The target is a DUF2922 domain-containing protein from Jeotgalicoccus.

Target sequence: MEEKLVMVFITNQEKRYTLTINNPKEGLTAAEVEAEAARLIAENVLRPSQGIPVSLYSAKIVNTSTEVLK

Starting antibody Fv, numbered sequentially along each chain: VH: EVQLVESGGGVVQPGRSLRLSCAASGFTFSDHFMHWVRQAPGKGPEWVAVIYTDPTNTHSADSVKGRFTISRDNSFNTLYLQMNSLGPEDTAVYYCARFQIFERGDDSVATFLFWGQGTLVTVSS VL: QSVLTQPPSVSGAPGQRVTISCTGSSSNIGAGSEVHWYQQLPGRAPKLLIFDNNERLSGVPDRFSGSKSGTSASLAITGLQTEDEAYYYCQSYDKSLNTFVFGGGTKVTVL

Modelled complex:
Amino acid sequence: MEEKLVMVFITNQEKRYTLTINNPKEGLTAAEVEAEAARLIAENVLRPSQGIPVSLYSAKIVNTSTEVLK
Amino acid sequence: EVQLVESGGGVVQPGRSLRLSCAASGFTFSDHFMHWVRQAPGKGPEWVAVIYTDPTNTHSADSVKGRFTISRDNSFNTLYLQMNSLGPEDTAVYYCARFQIFERGDDSVATFLFWGQGTLVTVSS
Amino acid sequence: QSVLTQPPSVSGAPGQRVTISCTGSSSNIGAGSEVHWYQQLPGRAPKLLIFDNNERLSGVPDRFSGSKSGTSASLAITGLQTEDEAYYYCQSYDKSLNTFVFGGGTKVTVL
């Protein structure tokens, strides 16, 4: 089973930007995600076409499983 | 109903300071980015500054950087602009403004929908 | 000097069509940044008319329309009416300056 952390930021243009992190730490808490988002914002290195991320809008863990039938 | 009401404008001498306030109502103030936009007489608007939902995170236009400080008090739903070292080029009507986010298929676009009435700052000797 | 360039004035008789140009650059409109349009009556704050290049805000008459091509945008007013006499501003985002940018404004005069 593969897990992804999906974070949606609001940019300085007030647009949404989605950052996906593969195989995040097990047992990740909301507080830890908020701290990681704050670190990414403070590092100020992300430059998506939507603008510069400046706040975290939402975050979720997405679980995906693949069943091989052949 | 979203309402934004600016105050604190007036006539000041060059080199002096002035503090503007914007009282907000009709929305959850702490959930929104807030902007100051100014308009000199006979000119188009000029974006001045933004404060994000984290009040320590702000951005200002180069023309005011180091002189103007944007701040907010989420307990009193109030936005501020501290203006120091004022010069004649700062003479303008100052608007408090908020974006509206519009949905656009899989993404969004946002722009200034909500403006206050403005407060006039005149820098004159 | 505004980052976005507009003609200082345009005029038309009632019922005519007028257009207002908004010329940007490769760092704003030409970089794909959206264009928004505002109407401003004397003594009033700007009022949003058109957002996202061509979307009318609810309550804006359909005689107002917007378009964008290349590094430029245009606002058209068809069936010009006396209450359309106002200043009109375009606005976008500049990716090099990392700031919101406005045009200098166009006065529409109804003859």
């Amino acid at each position: 089973m593969e897990e992804k952390l999906v974070m949606v930021f609001i940019t300085n243009q007030e647009k949404r930007y989605t950052l996906t992190i593969n195989n995040p730490k097990e047992g990740l808490t909301a507080a830890e995600v908020e701290a990681e988002a704050a670190r990414l914002i403070a590092e100020n290195v992300l430059r998506p076409s939507q603008g510069i991320p400046v706040s975290l809008y939402s975050a979720k863990i997405v679980n995906t499983s693949t069943e091989v039938l052949k | 109903e979203v309402q934004l009401v600016e105050s604190g404008g007036g006539v000041v001498q060059p080199g002096r300071s002035l503090r503007l306030s914007c009282a907000a109502s009709g929305f959850t103030f702490s959930d929104h980015f807030m902007h100051w936009v100014r308009q000199a007489p006979g000119k188009g608007p000029e974006w001045v500054a933004v404060i994000y939902t984290d009040p320590t995170n702000t951005h200002s236009a180069d023309s005011v950087k180091g002189r103007f400080t944007i701040s907010r008090d989420n307990s009193f739903n109030t936005l501020y602009l501290q203006m120091n070292s004022l010069g004649p080029e700062d003479t303008a009507v100052y608007y408090c403004a908020r974006f509206q986010i519009f949905e656009r298929g899989d993404d969004s676009v946002a722009t200034f929908l909500f403006w206050g009435q403005g407060t006039l700052v005149t820098v004159s000797s | 000097q505004s980052v976005l360039t507009q003609p200082p004035s345009v005029s038309g008789a009632p019922g005519q069509r007028v257009t207002i140009s908004c010329t940007g650059s490769s760092s704003n409109i030409g970089a794909g940044s959206e264009v928004h349009w505002y109407q401003q009556l004397p003594g009033r704050a700007p009022k949003l008319l058109i957002f996202d290049n061509n979307e009318r805000l609810s309550g804006v008459p359909d005689r107002f329309s917007g378009s964008k091509s290349g590094t430029s945008a245009s606002l058209a007013i068809t069936g010009l009416q006396t209450e359309d006499e106002a200043y009109y501003y375009c606005q976008s985002y500049d990716k090099s300056l990392n700031t919101f940018v406005f045009g200098g404004g166009t006065k529409v005069t109804v003859l």

All structures and effects on binding below are computed predictions, not measurements.

Problem: How do heavy Thr53Leu, Ile101Thr and Ser108Asn, together with light Glu34Met, change affinity for the target?

Solution: They probably lower it greatly, and the parent sequence stays. The candidate cannot be placed reliably on the target. In the parent, light Glu34 forms a salt bridge with target Lys15, while the three heavy residues only graze the surface. Losing that charge pair is a plausible cause of the predicted drop, but the four mutations cannot be separated.

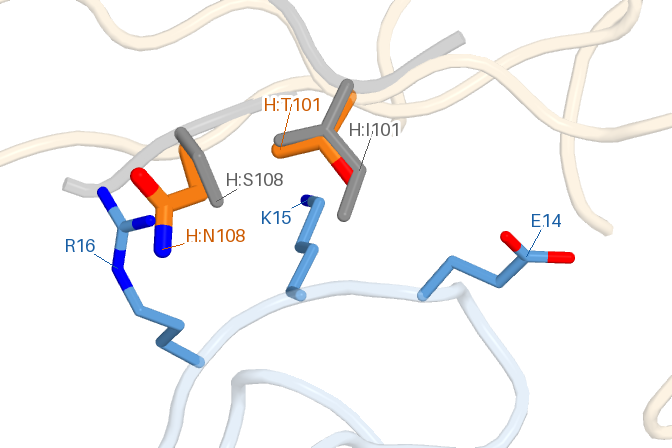
Heavy Ser108Asn and Ile101Thr are laid onto the parent's pose near target Glu14, Lys15 and Arg16, with old side chains gray, new ones orange and target residues blue. Throughout, dashed lines are the polar contacts of just the one model drawn; a bond that most other predictions lack is treated as absent in the text.

Problem: Tell me whether light Asn98Trp leaves the antibody binding better or worse than the parent sequence.

Solution: Neither; predicted binding is about equal, so the parent is kept. Light Asn98 in CDR-L3 has no consistent contact, whereas tryptophan rests against target Ile52. Meanwhile, heavy Asn57 loses its hydrogen bond to the backbone of target Val54, which may offset the gain.

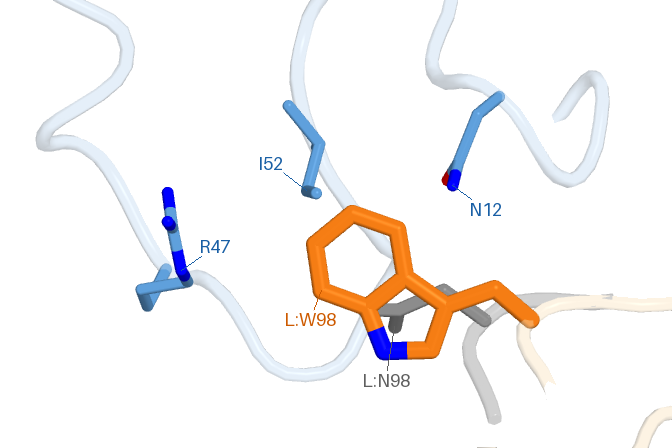
Light Asn98Trp is shown with target Asn12, Arg47 and Ile52.

Problem: If you try heavy Phe33Tyr, what outcome for binding do you anticipate?

Solution: A decline is predicted, and the mutation is dropped. Heavy Phe33 in CDR-H1 lies against target Ile10, Glu14, Val54 and Ser55. Tyrosine keeps those contacts and adds hydrogen bonds to target Ser55 and the Ile10 backbone, but heavy Asn57 loses its bond to target Val54. Stripping water from the hydroxyl and making room for it may cost more than the new bonds return.

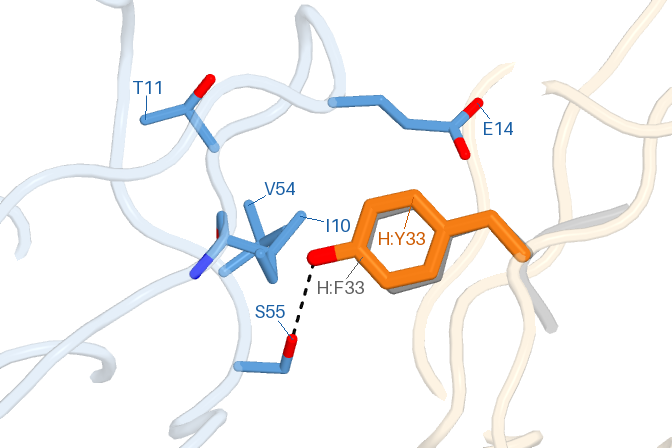
Heavy Phe33Tyr is shown with target Ile10, Glu14, Val54 and Ser55.

Problem: The claim is that the light Tyr93Lys candidate binds better than the parent sequence. Agree or disagree?

Solution: Disagree; it is predicted to bind far worse and is discarded. Light Tyr93 in CDR-L3 hydrogen-bonds to target Asn12 and leans on target Gln13. With lysine, no dependable binding arrangement emerges. A flexible, charged side chain is probably a poor substitute for the ring's flat surface.

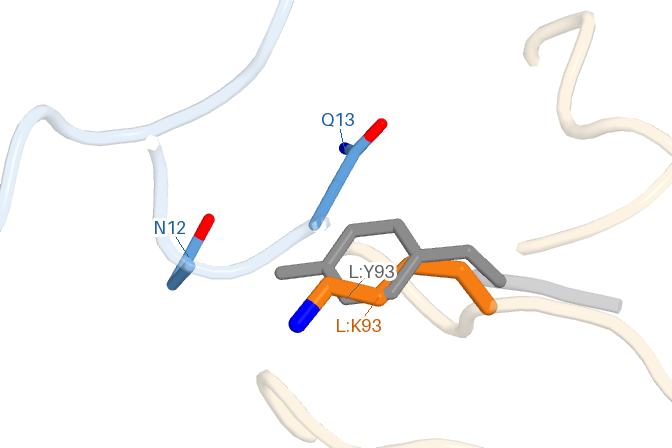
Light Tyr93Lys is shown with target Asn12 and Gln13.

Problem: How does heavy Asp107Trp change affinity?

Solution: It is expected to lower it, so the parent stays. Heavy Asp107 in CDR-H3 brushes target Arg16, while tryptophan finds no lasting contact. Heavy Arg104 no longer sits near the like charge of target Lys15, which ought to help, so the contacts explain little. The aspartate may offer a longer-range attraction to this positive patch.

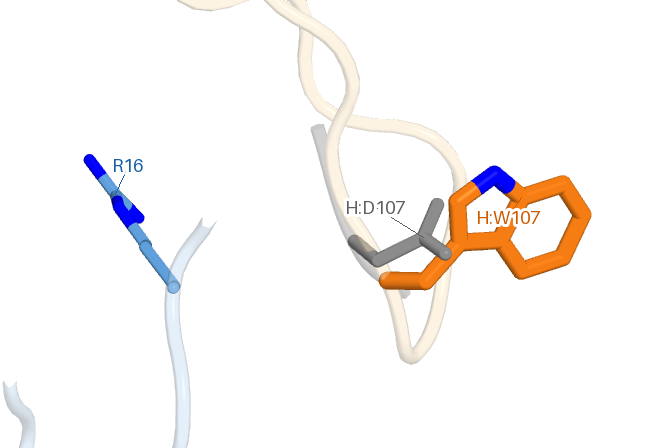
Heavy Asp107Trp is shown with target Arg16.

Problem: Does heavy Ala110Ser leave the antibody binding better or worse than the parent sequence?

Solution: Better, by prediction, and this candidate becomes the parent. Heavy Ala110 in CDR-H3 sits against target Glu14. Serine adds a hydroxyl that hydrogen-bonds to the backbone of target Gln13 and Glu14. It likely helps by satisfying exposed backbone groups with very little added bulk.

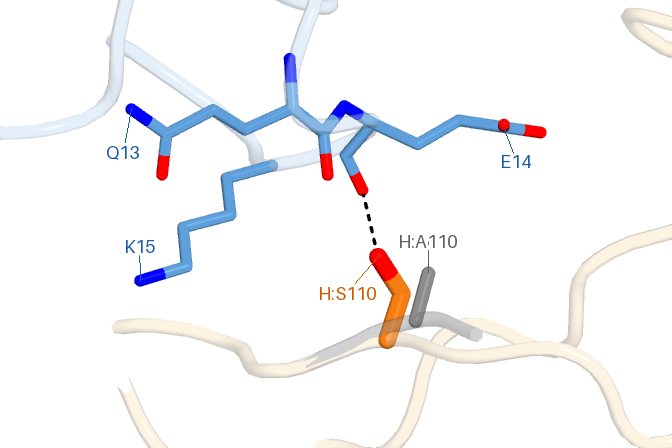
Heavy Ala110Ser is shown with target Gln13, Glu14 and Lys15.

Problem: What do you anticipate for binding if you try heavy Ser108Thr?

Solution: Essentially no change is predicted, and serine stays. In the current parent, heavy Ser108 in CDR-H3 hydrogen-bonds to the backbone of target Arg16. Threonine preserves that bond and adds some packing against the arginine, which seems to count for little.

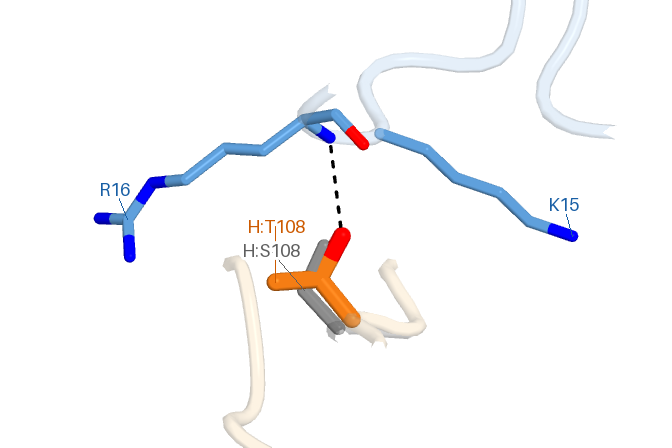
Heavy Ser108Thr is shown with target Lys15 and Arg16.

Problem: A candidate with heavy Asn57Met and light Glu55Gln, Tyr93Phe and Asn98Gln is claimed to beat the parent sequence. Agree or disagree?

Solution: Agree; it is predicted to bind better, and all four mutations carry forward. In CDR-H2, heavy Met57 trades the asparagine's backbone bond to target Val54 for hydrophobic contact with target Ile41 and Val54. Light Phe93 keeps its ring against target Gln13 but gives up the hydrogen bond to target Asn12. Light Gln98 now bonds to that residue, which the shorter asparagine only skims. Light position 55 in CDR-L2 has no regular contact either way. The new packing and longer reach may both help, but neither is isolated.

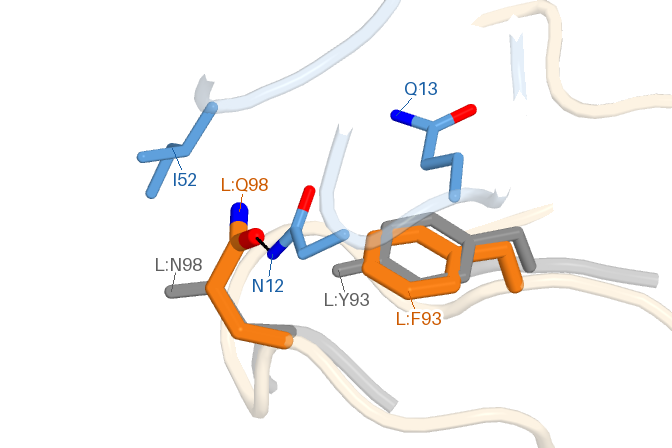
Light Tyr93Phe and Asn98Gln are shown with target Asn12, Gln13 and Ile52.

Problem: How do heavy Phe33Leu, Phe99Ser and Ser108Leu, with light Phe93Tyr, change affinity?

Solution: Predicted affinity falls sharply, and the parent stands. With no trustworthy pose for the candidate, only the old contacts offer clues. The mutations remove the broadly packed ring of heavy Phe33, the ring of heavy Phe99 in CDR-H3 against target Glu14, and the serine that bonds to the backbone of target Arg16. Any of these could matter. Light Tyr93 is less suspect, since earlier parents accommodate it.

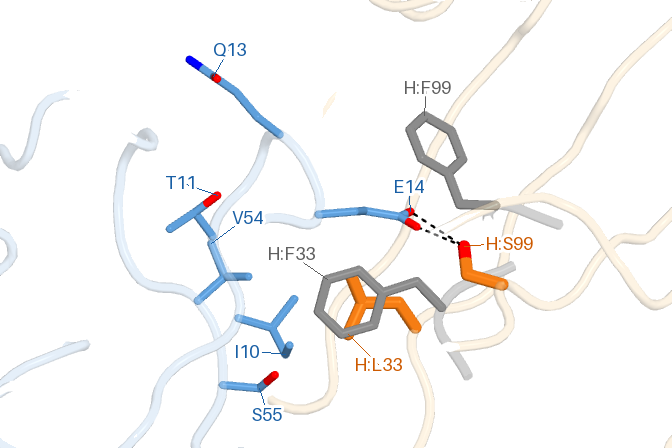
Heavy Phe33Leu and Phe99Ser are shown with target Ile10, Gln13, Glu14, Val54 and Ser55.

Problem: Tell me whether the candidate carrying heavy Met57Leu and Ser108Thr, with light Gln98Asn and Thr99Val, binds the target better or worse than the parent sequence.

Solution: Neither; modelled binding looks about equal, and none of the mutations is adopted. Heavy Leu57 reaches target Ile41 and Val54 only lightly compared with methionine, while heavy Thr108 adds contact with target Arg16. Light Asn98 keeps the bond to target Asn12, so glutamine's length is not essential here. Light position 99 has no stable contact before or after. The changes may each be minor, or they may cancel.

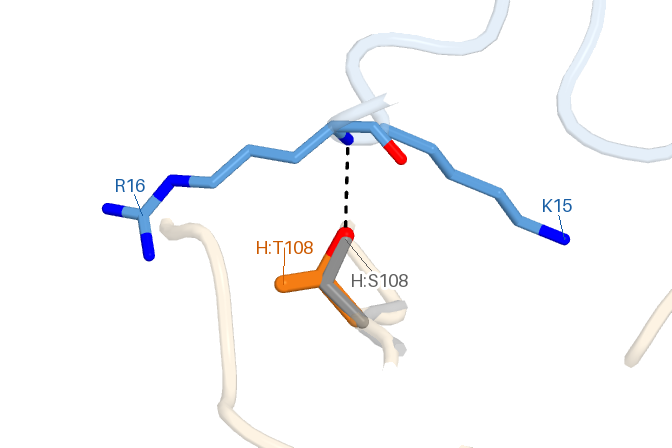
Heavy Ser108Thr is shown beside target Lys15 and Arg16.

Problem: If you combine heavy Met57Tyr with light Phe100Tyr, what do you expect for binding?

Solution: A predicted decline, so the parent is retained. Heavy Tyr57 loses the methionine's packing against target Ile41 and Val54, perhaps because a rigid ring cannot follow that surface. In CDR-L3, light Tyr100 exchanges packing against target Gln13 for a hydrogen bond to the backbone of target Asn12. This candidate alone cannot show which change is responsible.

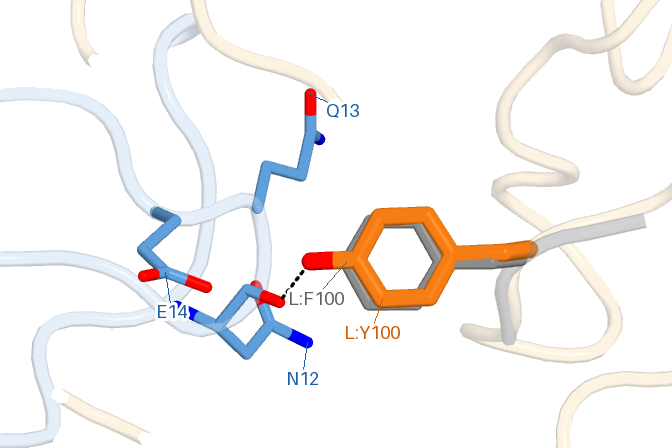
Light Phe100Tyr is shown with target Asn12, Gln13 and Glu14.

Problem: The claim is that heavy Ser108Thr alone improves on the current parent sequence. Agree or disagree?

Solution: Disagree; computed binding is about equal, and serine remains. Both residues bond to the backbone of target Arg16, and threonine's added packing again brings no clear benefit. The shared hydroxyl probably makes them interchangeable.

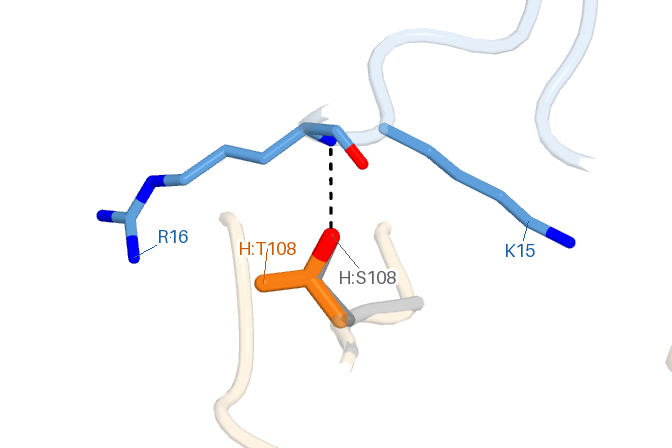
Heavy Ser108Thr is drawn with target Lys15 and Arg16.

Problem: How do heavy Tyr52Trp, Phe99Leu, Arg104Tyr and Ser110Gln change affinity?

Solution: A large drop is predicted, and the candidate is set aside. No convincing complex forms in the model. Replacing heavy Arg104 removes a like charge near target Lys15, but the other mutations alter close contacts: heavy Tyr52 with target Val54, heavy Phe99 with target Glu14, and heavy Ser110 with the backbone of target Gln13 and Glu14. Crowding by the larger tryptophan or glutamine is one possible explanation.

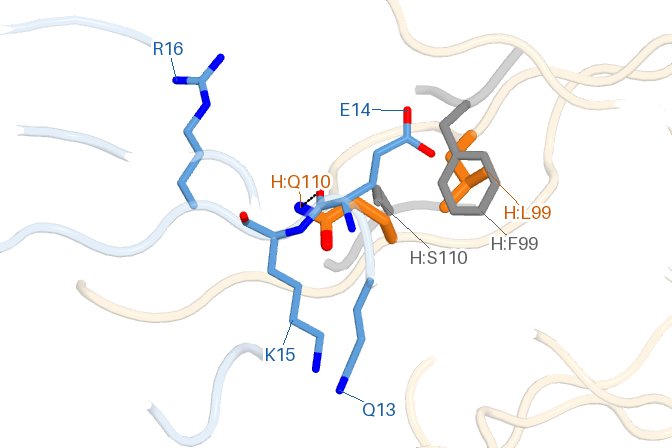
Heavy Ser110Gln and Phe99Leu are shown with target Gln13, Glu14, Lys15 and Arg16.

Problem: Does heavy Phe33Met leave the antibody binding better or worse than the parent sequence?

Solution: Far worse in the prediction, so phenylalanine stays. Methionine still meets target Ile10 and Glu14 but no longer covers target Val54 and Ser55, and heavy Thr53 loses a hydrogen bond to that serine. The ring appears to bridge two stretches of target strand in a way the narrower side chain cannot.

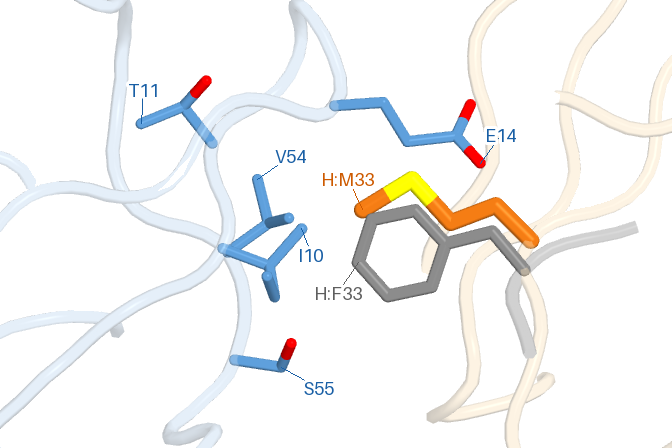
Heavy Phe33Met is shown with target Ile10, Glu14, Val54 and Ser55.

Problem: If you try heavy Phe99Met and Ile101Met together, what outcome do you anticipate?

Solution: An improvement in predicted binding, and both CDR-H3 mutations enter the parent sequence. Heavy Met99 maintains the packing against target Glu14. Heavy Ile101 only grazes target Ile10, Glu14 and Arg16, whereas methionine settles against target Lys15 and Arg16. Heavy Ser110 loses its backbone bond to target Gln13. Lysine and arginine have long hydrocarbon stems that can suit a flexible methionine, which may explain the gain, though neither mutation is tested alone.

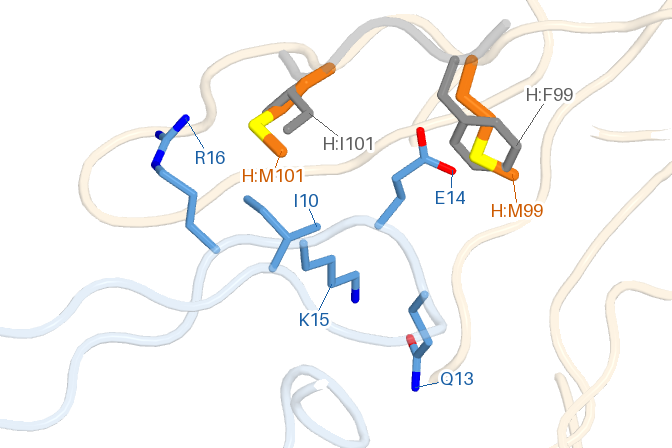
Heavy Ile101Met and Phe99Met are shown with target Ile10, Glu14, Lys15 and Arg16.

Problem: The light Phe100Tyr candidate is claimed to bind better than the parent sequence. Agree or disagree?

Solution: Disagree; it is predicted to be about equal and is not adopted. Packing against target Gln13 again gives way to a bond with the backbone of target Asn12, apparently an even trade. This points to heavy Met57Tyr as the cause of the earlier pair's decline, although the parent has since changed.

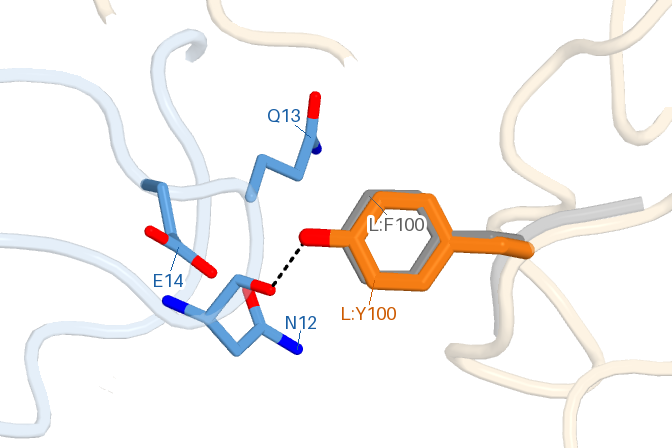
Light Phe100Tyr is drawn with target Asn12, Gln13 and Glu14.

The best design carries heavy Asn57Met, Phe99Met, Ile101Met and Ala110Ser, with light Glu55Gln, Tyr93Phe and Asn98Gln. It is predicted to bind far better than the start, and its interface is modelled with confidence.

Final sequence: VH: EVQLVESGGGVVQPGRSLRLSCAASGFTFSDHFMHWVRQAPGKGPEWVAVIYTDPTMTHSADSVKGRFTISRDNSFNTLYLQMNSLGPEDTAVYYCARMQMFERGDDSVSTFLFWGQGTLVTVSS VL: QSVLTQPPSVSGAPGQRVTISCTGSSSNIGAGSEVHWYQQLPGRAPKLLIFDNNQRLSGVPDRFSGSKSGTSASLAITGLQTEDEAYYYCQSFDKSLQTFVFGGGTKVTVL

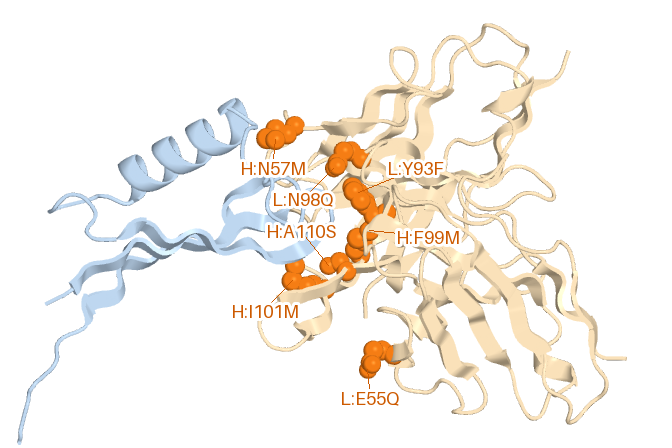
The final complex shows the target in pale blue and the antibody in pale orange, with side chains that differ from the start as orange spheres.

The predictions favor a binder that follows the target from Ile10 to Arg16 while covering the neighboring surface at target Ile41, Val54 and Ser55. Heavy Phe33 spans these regions and fares better than tyrosine or methionine. Heavy Tyr52 and a flexible hydrophobic residue at heavy position 57 cover target Val54, while heavy Met99 and Met101 line target Glu14 to Arg16. Aromatic rings at light positions 93 and 100 suit the target's Asn12 and Gln13 loop.

For polar contacts, the favored designs offer small hydroxyl side chains to the target backbone: serine at heavy position 110, and serine or threonine at heavy 108. An amide at light position 98 meets target Asn12. They also keep heavy His35 bonded to target Glu14, and pair light Glu34 and heavy Glu103 with target Lys15 and Arg16 respectively, though none of these three is tested alone.

The predictions argue against lysine at light position 93, tryptophan in place of heavy Asp107, probably tyrosine at heavy position 57, and combinations that strip rings from the core or enlarge its small residues. An extra hydrogen bond or contact does not by itself ensure better predicted binding.